Substitutions in a nanobody against an HNH endonuclease

The target was an HNH endonuclease, or one domain of it: MARPSGPKTRNSGQWSESKFNSFIRNQLRGATRKWGPISQVKKEANISRGNYKCAGCGEIVPPTIKVGRKRMNNVFVDHIEPIVDPKVGFTSFDDYIDRMFCEKDNLQLLCGPCHDVKSMQERQTAKERRQGEKDGS

The starting nanobody, numbered sequentially like the target: QVQLVESGGGLVQSGDSLRLSCTASGRIFRRLNFGWYRQAPGKRRELVADIYNIGLTNYADSVKGRFTISRDNTKDTVYLQMNSLKPEDTAVYYCNAERVALREQYWGKGTQVTVSS

Here is the predicted structure of the unmutated complex.
Amino acid sequence: MARPSGPKTRNSGQWSESKFNSFIRNQLRGATRKWGPISQVKKEANISRGNYKCAGCGEIVPPTIKVGRKRMNNVFVDHIEPIVDPKVGFTSFDDYIDRMFCEKDNLQLLCGPCHDVKSMQERQTAKERRQGEKDGS
Amino acid sequence: QVQLVESGGGLVQSGDSLRLSCTASGRIFRRLNFGWYRQAPGKRRELVADIYNIGLTNYADSVKGRFTISRDNTKDTVYLQMNSLKPEDTAVYYCNAERVALREQYWGKGTQVTVSS
């Protein structure tokens, strides 16, 4: 199951340290919407109106696609080396911030399918890491 | 900035296999897309296979089913497994790396592959 959250010493006794850290990390993720290199990479991937080049497969894709009855975003600016290294996990806010607010060299535009492939690979690596930690490795 | 070192070339007979390796220096291997190109005497350099940082691969029609490109992020190395070699595969094979966001390209010095009939 999930790891114990620990004593609730934050937010007037409402939050554990783990919950507090998650809250802060989520706020930082929100700030990436204003991070210039992310906007620059998306703009540079835009070949023409409605046509983006995916760095993961090389195909020209539309910015949205219809999935069932919904229209979904189909272009994602991806951290090539992810914000949290799945082999290691969260280490420090300094490292988290440095990885999150990286320069263009660590950013790429991916279409939905390629973004899903990369995300699945990262989740699997993180799952294997956490399993090793439980087993004492 | 990035140094690429190819190895594994040589002289072989038609039908043989070879495995080329390309090792990249530096800590940015994961930020690179790779390709193998080849150039026969008197011909243009042509793409043989490429591999993206997420693992997606593409092949020239002339090598599909015979050649396999792969990458090992733990060894900072890209491989080209070449099976069922033919005399027309004779060429200098070059490793190419591209930094995705910067569009900088790097080239190895090449490795000779010669396939005798």

All structures and binding outcomes below are model predictions rather than measurements.

1. I54V/R99S scored far below the starting sequence and was dropped. In CDR2, Ile54 had packed against the target's Gly56, Cys114 and Lys118, while CDR3 Arg99 had formed a salt bridge with target Asp105. Valine is shorter and serine uncharged, so either could have been responsible, but the design could not be placed reliably on the target.

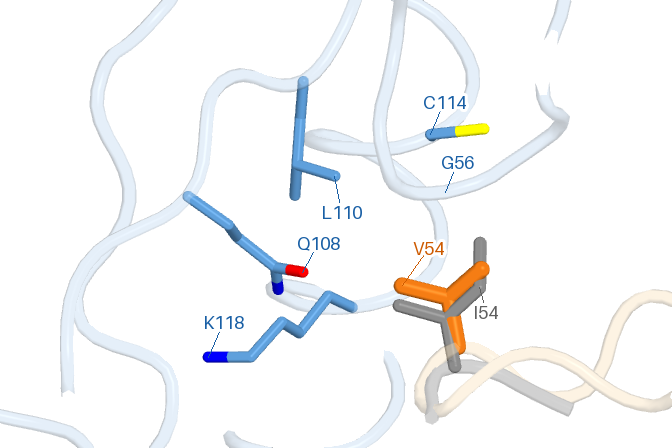
I54V near target Gly56, Cys114 and Lys118, with the old side chain gray, the new one orange and target residues blue. These views use one predicted model apiece and draw its polar contacts as dashes; the text goes by what most predictions agree on, which may be fewer bonds.

2. R31D/V100A/L102V gave a large predicted loss and was discarded. CDR1 Arg31 had paired with the target's Glu81 and Asp105, which would probably repel an aspartate. In CDR3, Val100 had grazed target Ala55 and Gln108, and Leu102 had rested on Asp105. No dependable complex emerged to separate these effects.

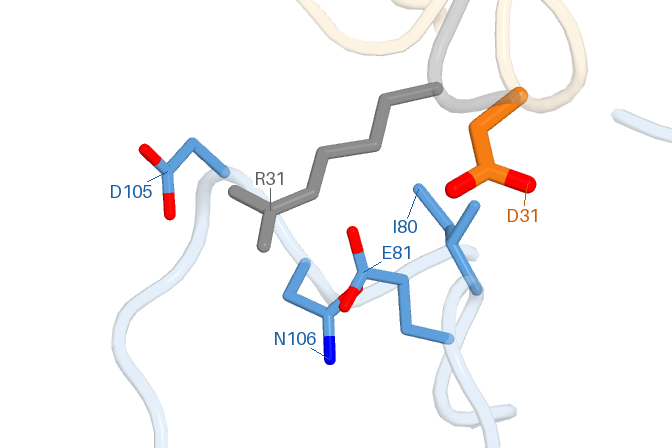
R31D beside target Glu81 and Asp105.

3. R31Y improved predicted binding and was carried into the parent sequence. Tyrosine gave up arginine's salt bridges but packed against the target's Ile80, Glu81 and Asn106 and hydrogen-bonded to Glu81. Elsewhere, the nanobody's Asn33 and Tyr52 gained hydrogen bonds to the target backbone at Ala55 and Cys57, respectively. A ring with a polar tip apparently suited this partly hydrophobic, partly acidic patch.

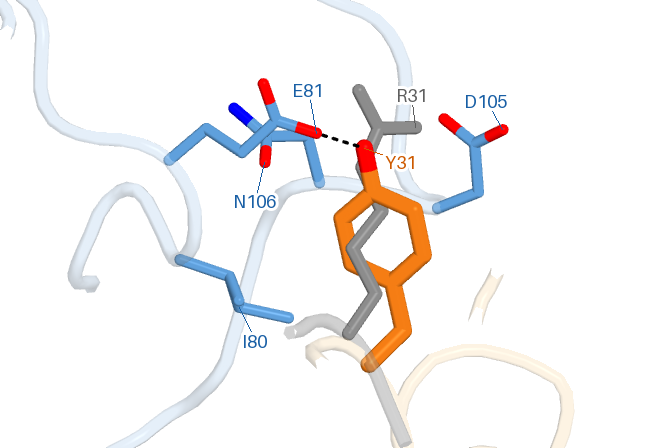
R31Y among target Ile80, Glu81, Asp105 and Asn106.

4. With I54N/R103I, the modelled interaction became much weaker, and the parent sequence stayed. Asparagine put a polar amide where Ile54 had supplied hydrophobic packing, while isoleucine could not reproduce any side-chain bonding by CDR3 Arg103, which had hydrogen-bonded to the backbone of target Glu44. Without a trustworthy pose, both explanations remained tentative.

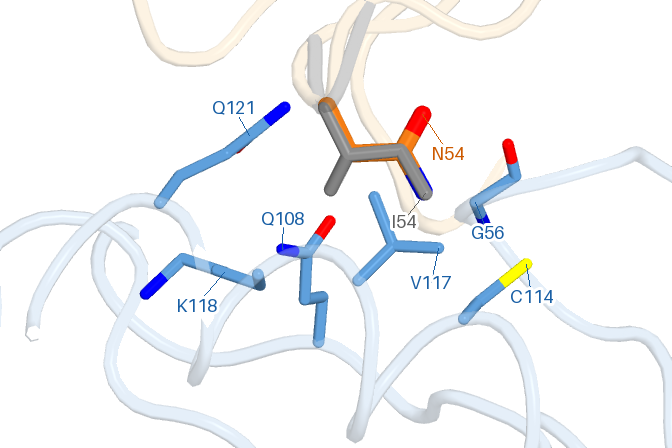
I54N, overlaid on the earlier design's pose, near target Gly56, Cys114 and Lys118.

5. R30K left predicted binding essentially unchanged and was not kept. In CDR1, Arg30 had packed on target Glu81, and lysine formed a salt bridge with it. Both side chains are long and positively charged, which may explain their similar performance.

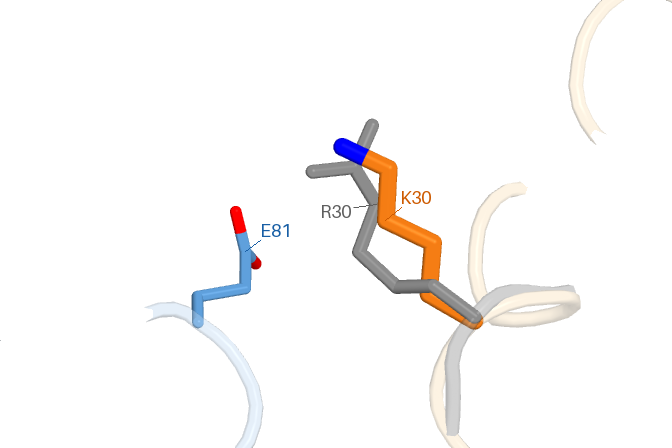
R30K next to target Glu81.

6. Y52F/N58K scored above the parent sequence and replaced it. In CDR2, phenylalanine still lay against the target's Gly56, Cys57 and Gly58, though it lost tyrosine's hydrogen bond to the Cys57 backbone and its packing on Ala55. The nanobody's Asn58 had only brushed Cys57, whereas lysine bonded to that backbone and formed a salt bridge with target Glu59. Lysine's reach and charge plausibly helped, although neither substitution was tested alone.

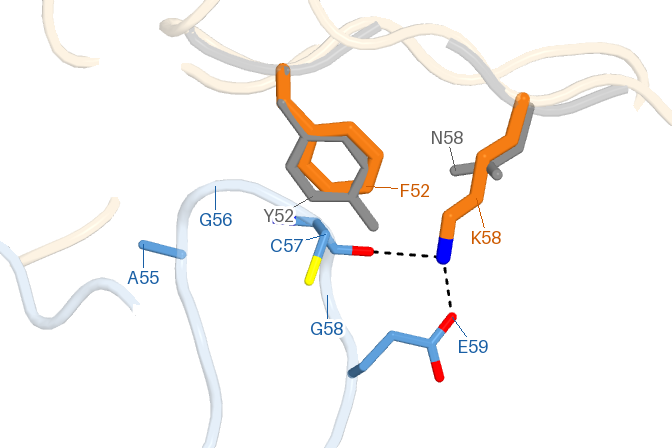
Y52F/N58K along target Ala55 to Glu59.

7. R30K, tried on the new parent sequence, again had a neutral predicted effect and was set aside. Here arginine and lysine both packed on target Glu81 and formed a salt bridge with it.

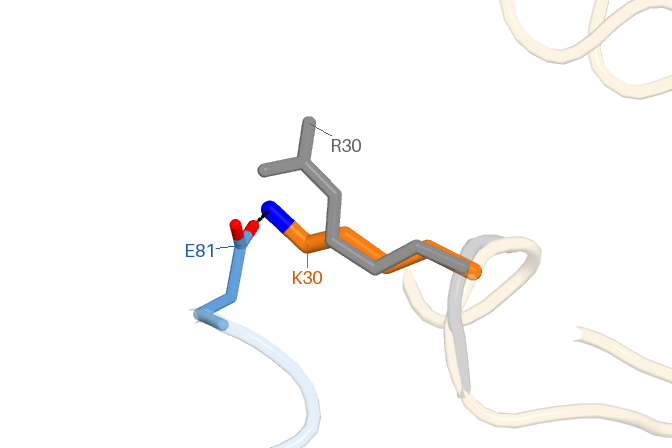
R30K facing target Glu81.

8. R30K/N53T/L102I produced a predicted gain and became the parent sequence. Lys30 preserved the salt bridge to target Glu81, CDR2 Thr53 kept asparagine's hydrogen bond to target Gln108, and Ile102, like leucine, made only glancing contact. New packing appeared elsewhere, between Tyr31 and target Asp105 and between Arg103 and target Ile47 and Lys53. Since R30K alone had been neutral, the β-branched threonine or isoleucine may have adjusted the loops, but the local contacts did not explain the gain.

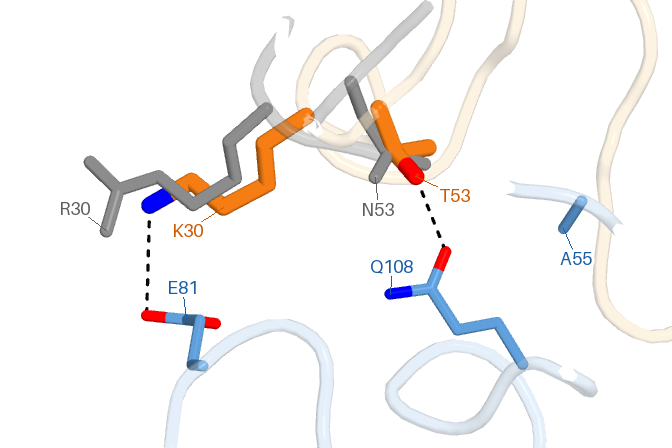
R30K and N53T with target Ala55, Glu81 and Gln108.

9. The predicted effect of R99F/A101K/I102L was strongly negative, so the design was rejected. Phenylalanine could not replace Arg99's salt bridge to target Asp105. Ala101 had fitted against the target's Lys104 and Asp105, where a lysine might be crowded or repelled by Lys104. Leucine at 102 had been tolerated earlier, making it a less likely cause, though the modelled pose was too uncertain to tell.

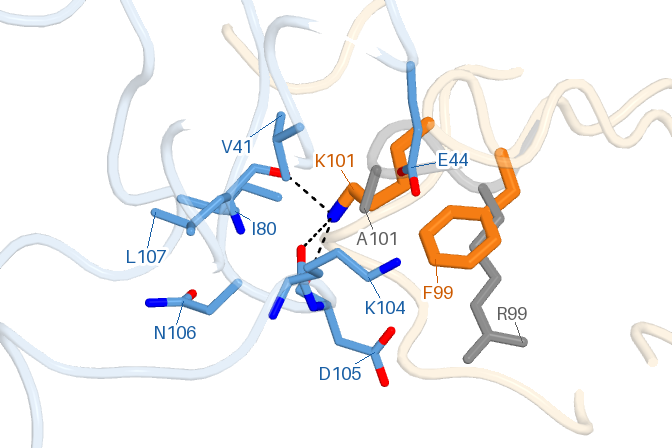
A101K and R99F near target Lys104 and Asp105.

10. I54A/I102L/R103L greatly reduced predicted binding and was not retained. Ile54 had packed among the target's Gly56, Leu110, Cys114 and Lys118, with a backbone hydrogen bond to Gln121; alanine merely grazed Gln121. Leu103 still packed on target Lys53 but lost arginine's contacts with Glu44 and Ile47. Leu102 settled against target Lys104, apparently too little to offset these losses.

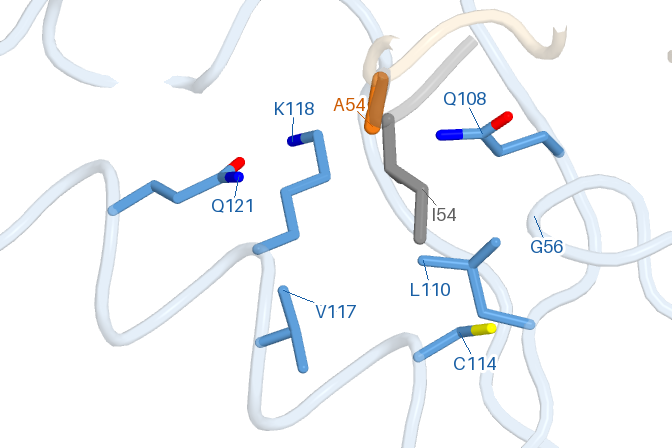
I54A beside target Gly56, Leu110, Cys114 and Lys118.

11. Y31K/E98Q/R99K fell far below the parent sequence and was abandoned. Lys31 formed a salt bridge with target Asp105 but lacked tyrosine's hydrogen bond to Glu81. In CDR3, neutral Gln98 lost glutamate's salt bridge to target Lys53, and Lys99 made no lasting contact. Keeping a positive charge at 99 thus did not preserve the Asp105 pairing here, perhaps because arginine's reach and geometry mattered.

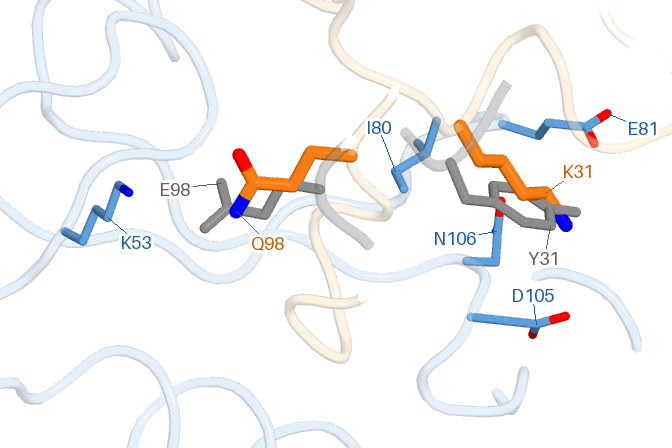
Y31K and E98Q with target Lys53, Glu81 and Asp105.

12. For N33Y/F52L, the predicted loss was large, and the parent sequence stood. CDR1 Asn33 had hydrogen-bonded to the backbone of target Ala55, while Phe52 had covered target Gly56 to Gly58. Tyrosine may have been too bulky, and leucine lacks a flat face to lay against glycines, but no convincing pose was obtained.

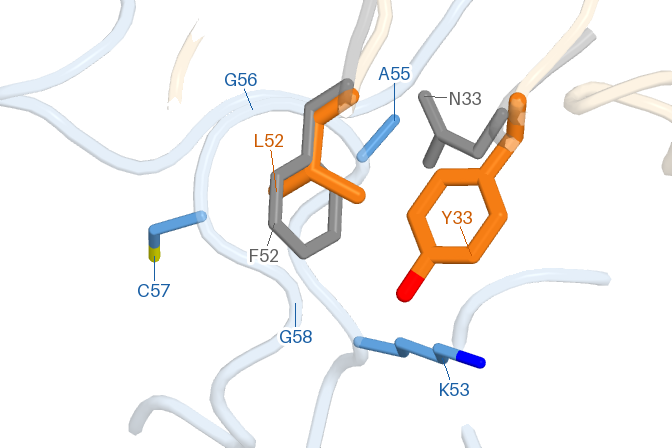
F52L and N33Y near target Ala55 to Gly58.

13. N33G/F52W/R99Y made the modelled interaction far weaker and went no further. Trp52 extended its packing to the target's Lys53 and Ala55, and the nanobody's Thr53 gained bonds to the Ala55 backbone. However, Gly33 lost its hold on that backbone, and Tyr99 scarcely reached target Asp105. Tyr31, Val100 and Ala101 also lost packing, so the larger ring could not be judged separately.

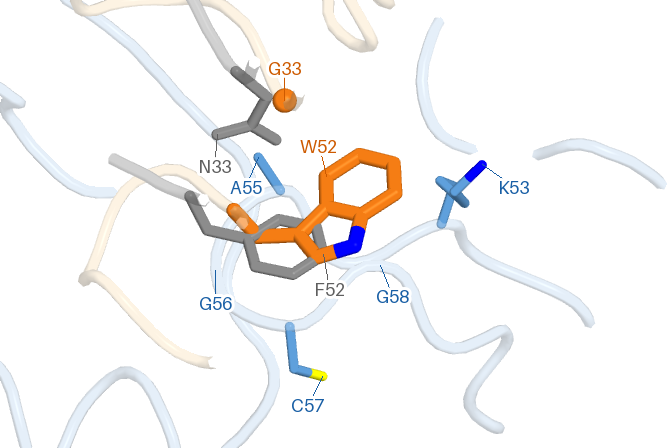
F52W and N33G beside target Lys53 and Ala55 to Gly58.

14. Predicted binding was sharply reduced by T53G/I102E, which was discarded. Glycine removed the hydrogen bond to target Gln108 and may have loosened CDR2. Ile102 had lightly touched the target's Glu44 and Lys104; glutamate held neither, possibly because Glu44 repelled it.

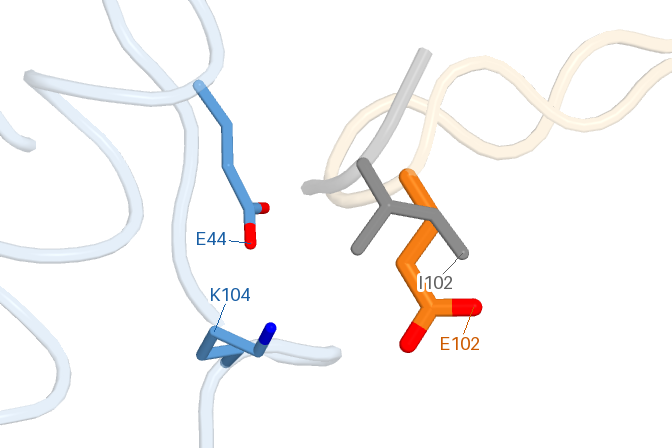
I102E near target Glu44 and Lys104.

15. F52S/L56P scored far below the parent sequence and was not adopted. Serine hydrogen-bonded to the backbone of target Gly56 but surrendered the ring's packing on Cys57 and Gly58. The nanobody's Leu56 had packed on Cys57, whereas proline only skimmed target Gly56 and may have distorted CDR2.

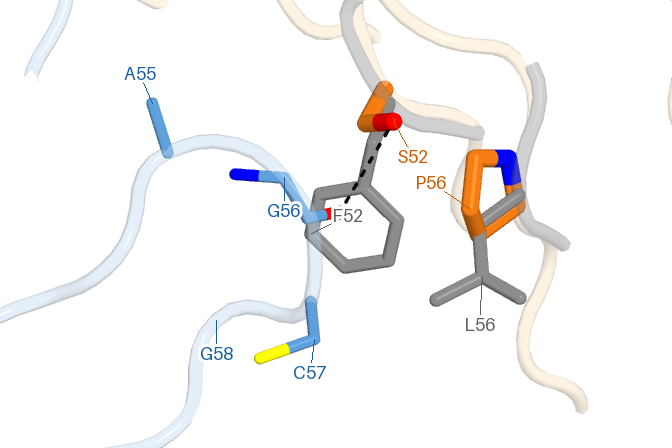
F52S/L56P along target Ala55 to Gly58.

The best overall was design 8, which carried R30K/R31Y/Y52F/N53T/N58K/L102I, had a confidently modelled interface and scored far above the start: QVQLVESGGGLVQSGDSLRLSCTASGRIFKYLNFGWYRQAPGKRRELVADIFTIGLTKYADSVKGRFTISRDNTKDTVYLQMNSLKPEDTAVYYCNAERVAIREQYWGKGTQVTVSS

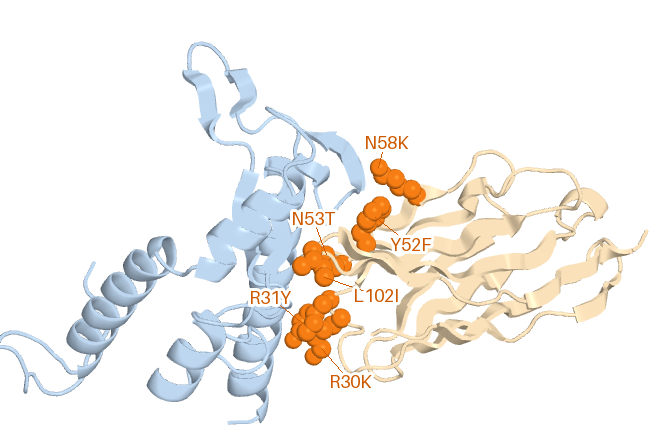
The final complex, with the target pale blue, the nanobody pale orange and side chains that differ from the start as orange spheres.

Against this target, the predictions favor tyrosine at nanobody position 31, the only single substitution to bring a gain, with lysine or arginine at 30 facing target Glu81. Along target Ala55 to Glu59, they favor Asn33 for backbone bonding, an aromatic ring at 52, leucine at 56 and lysine at 58. Position 53 suits a small hydrogen-bonding side chain for target Gln108, and 54 a full-sized hydrophobic one such as isoleucine. In CDR3, they favor Glu98 opposite target Lys53, Arg99 opposite Asp105, compact Val100 and Ala101, and Arg103 reaching Glu44. Changes to avoid, although seen only in combination, include an acid at 31 or 102, a smaller or polar residue at 54, removal of the ring at 52, and replacement of Asn33, Arg99 or Arg103.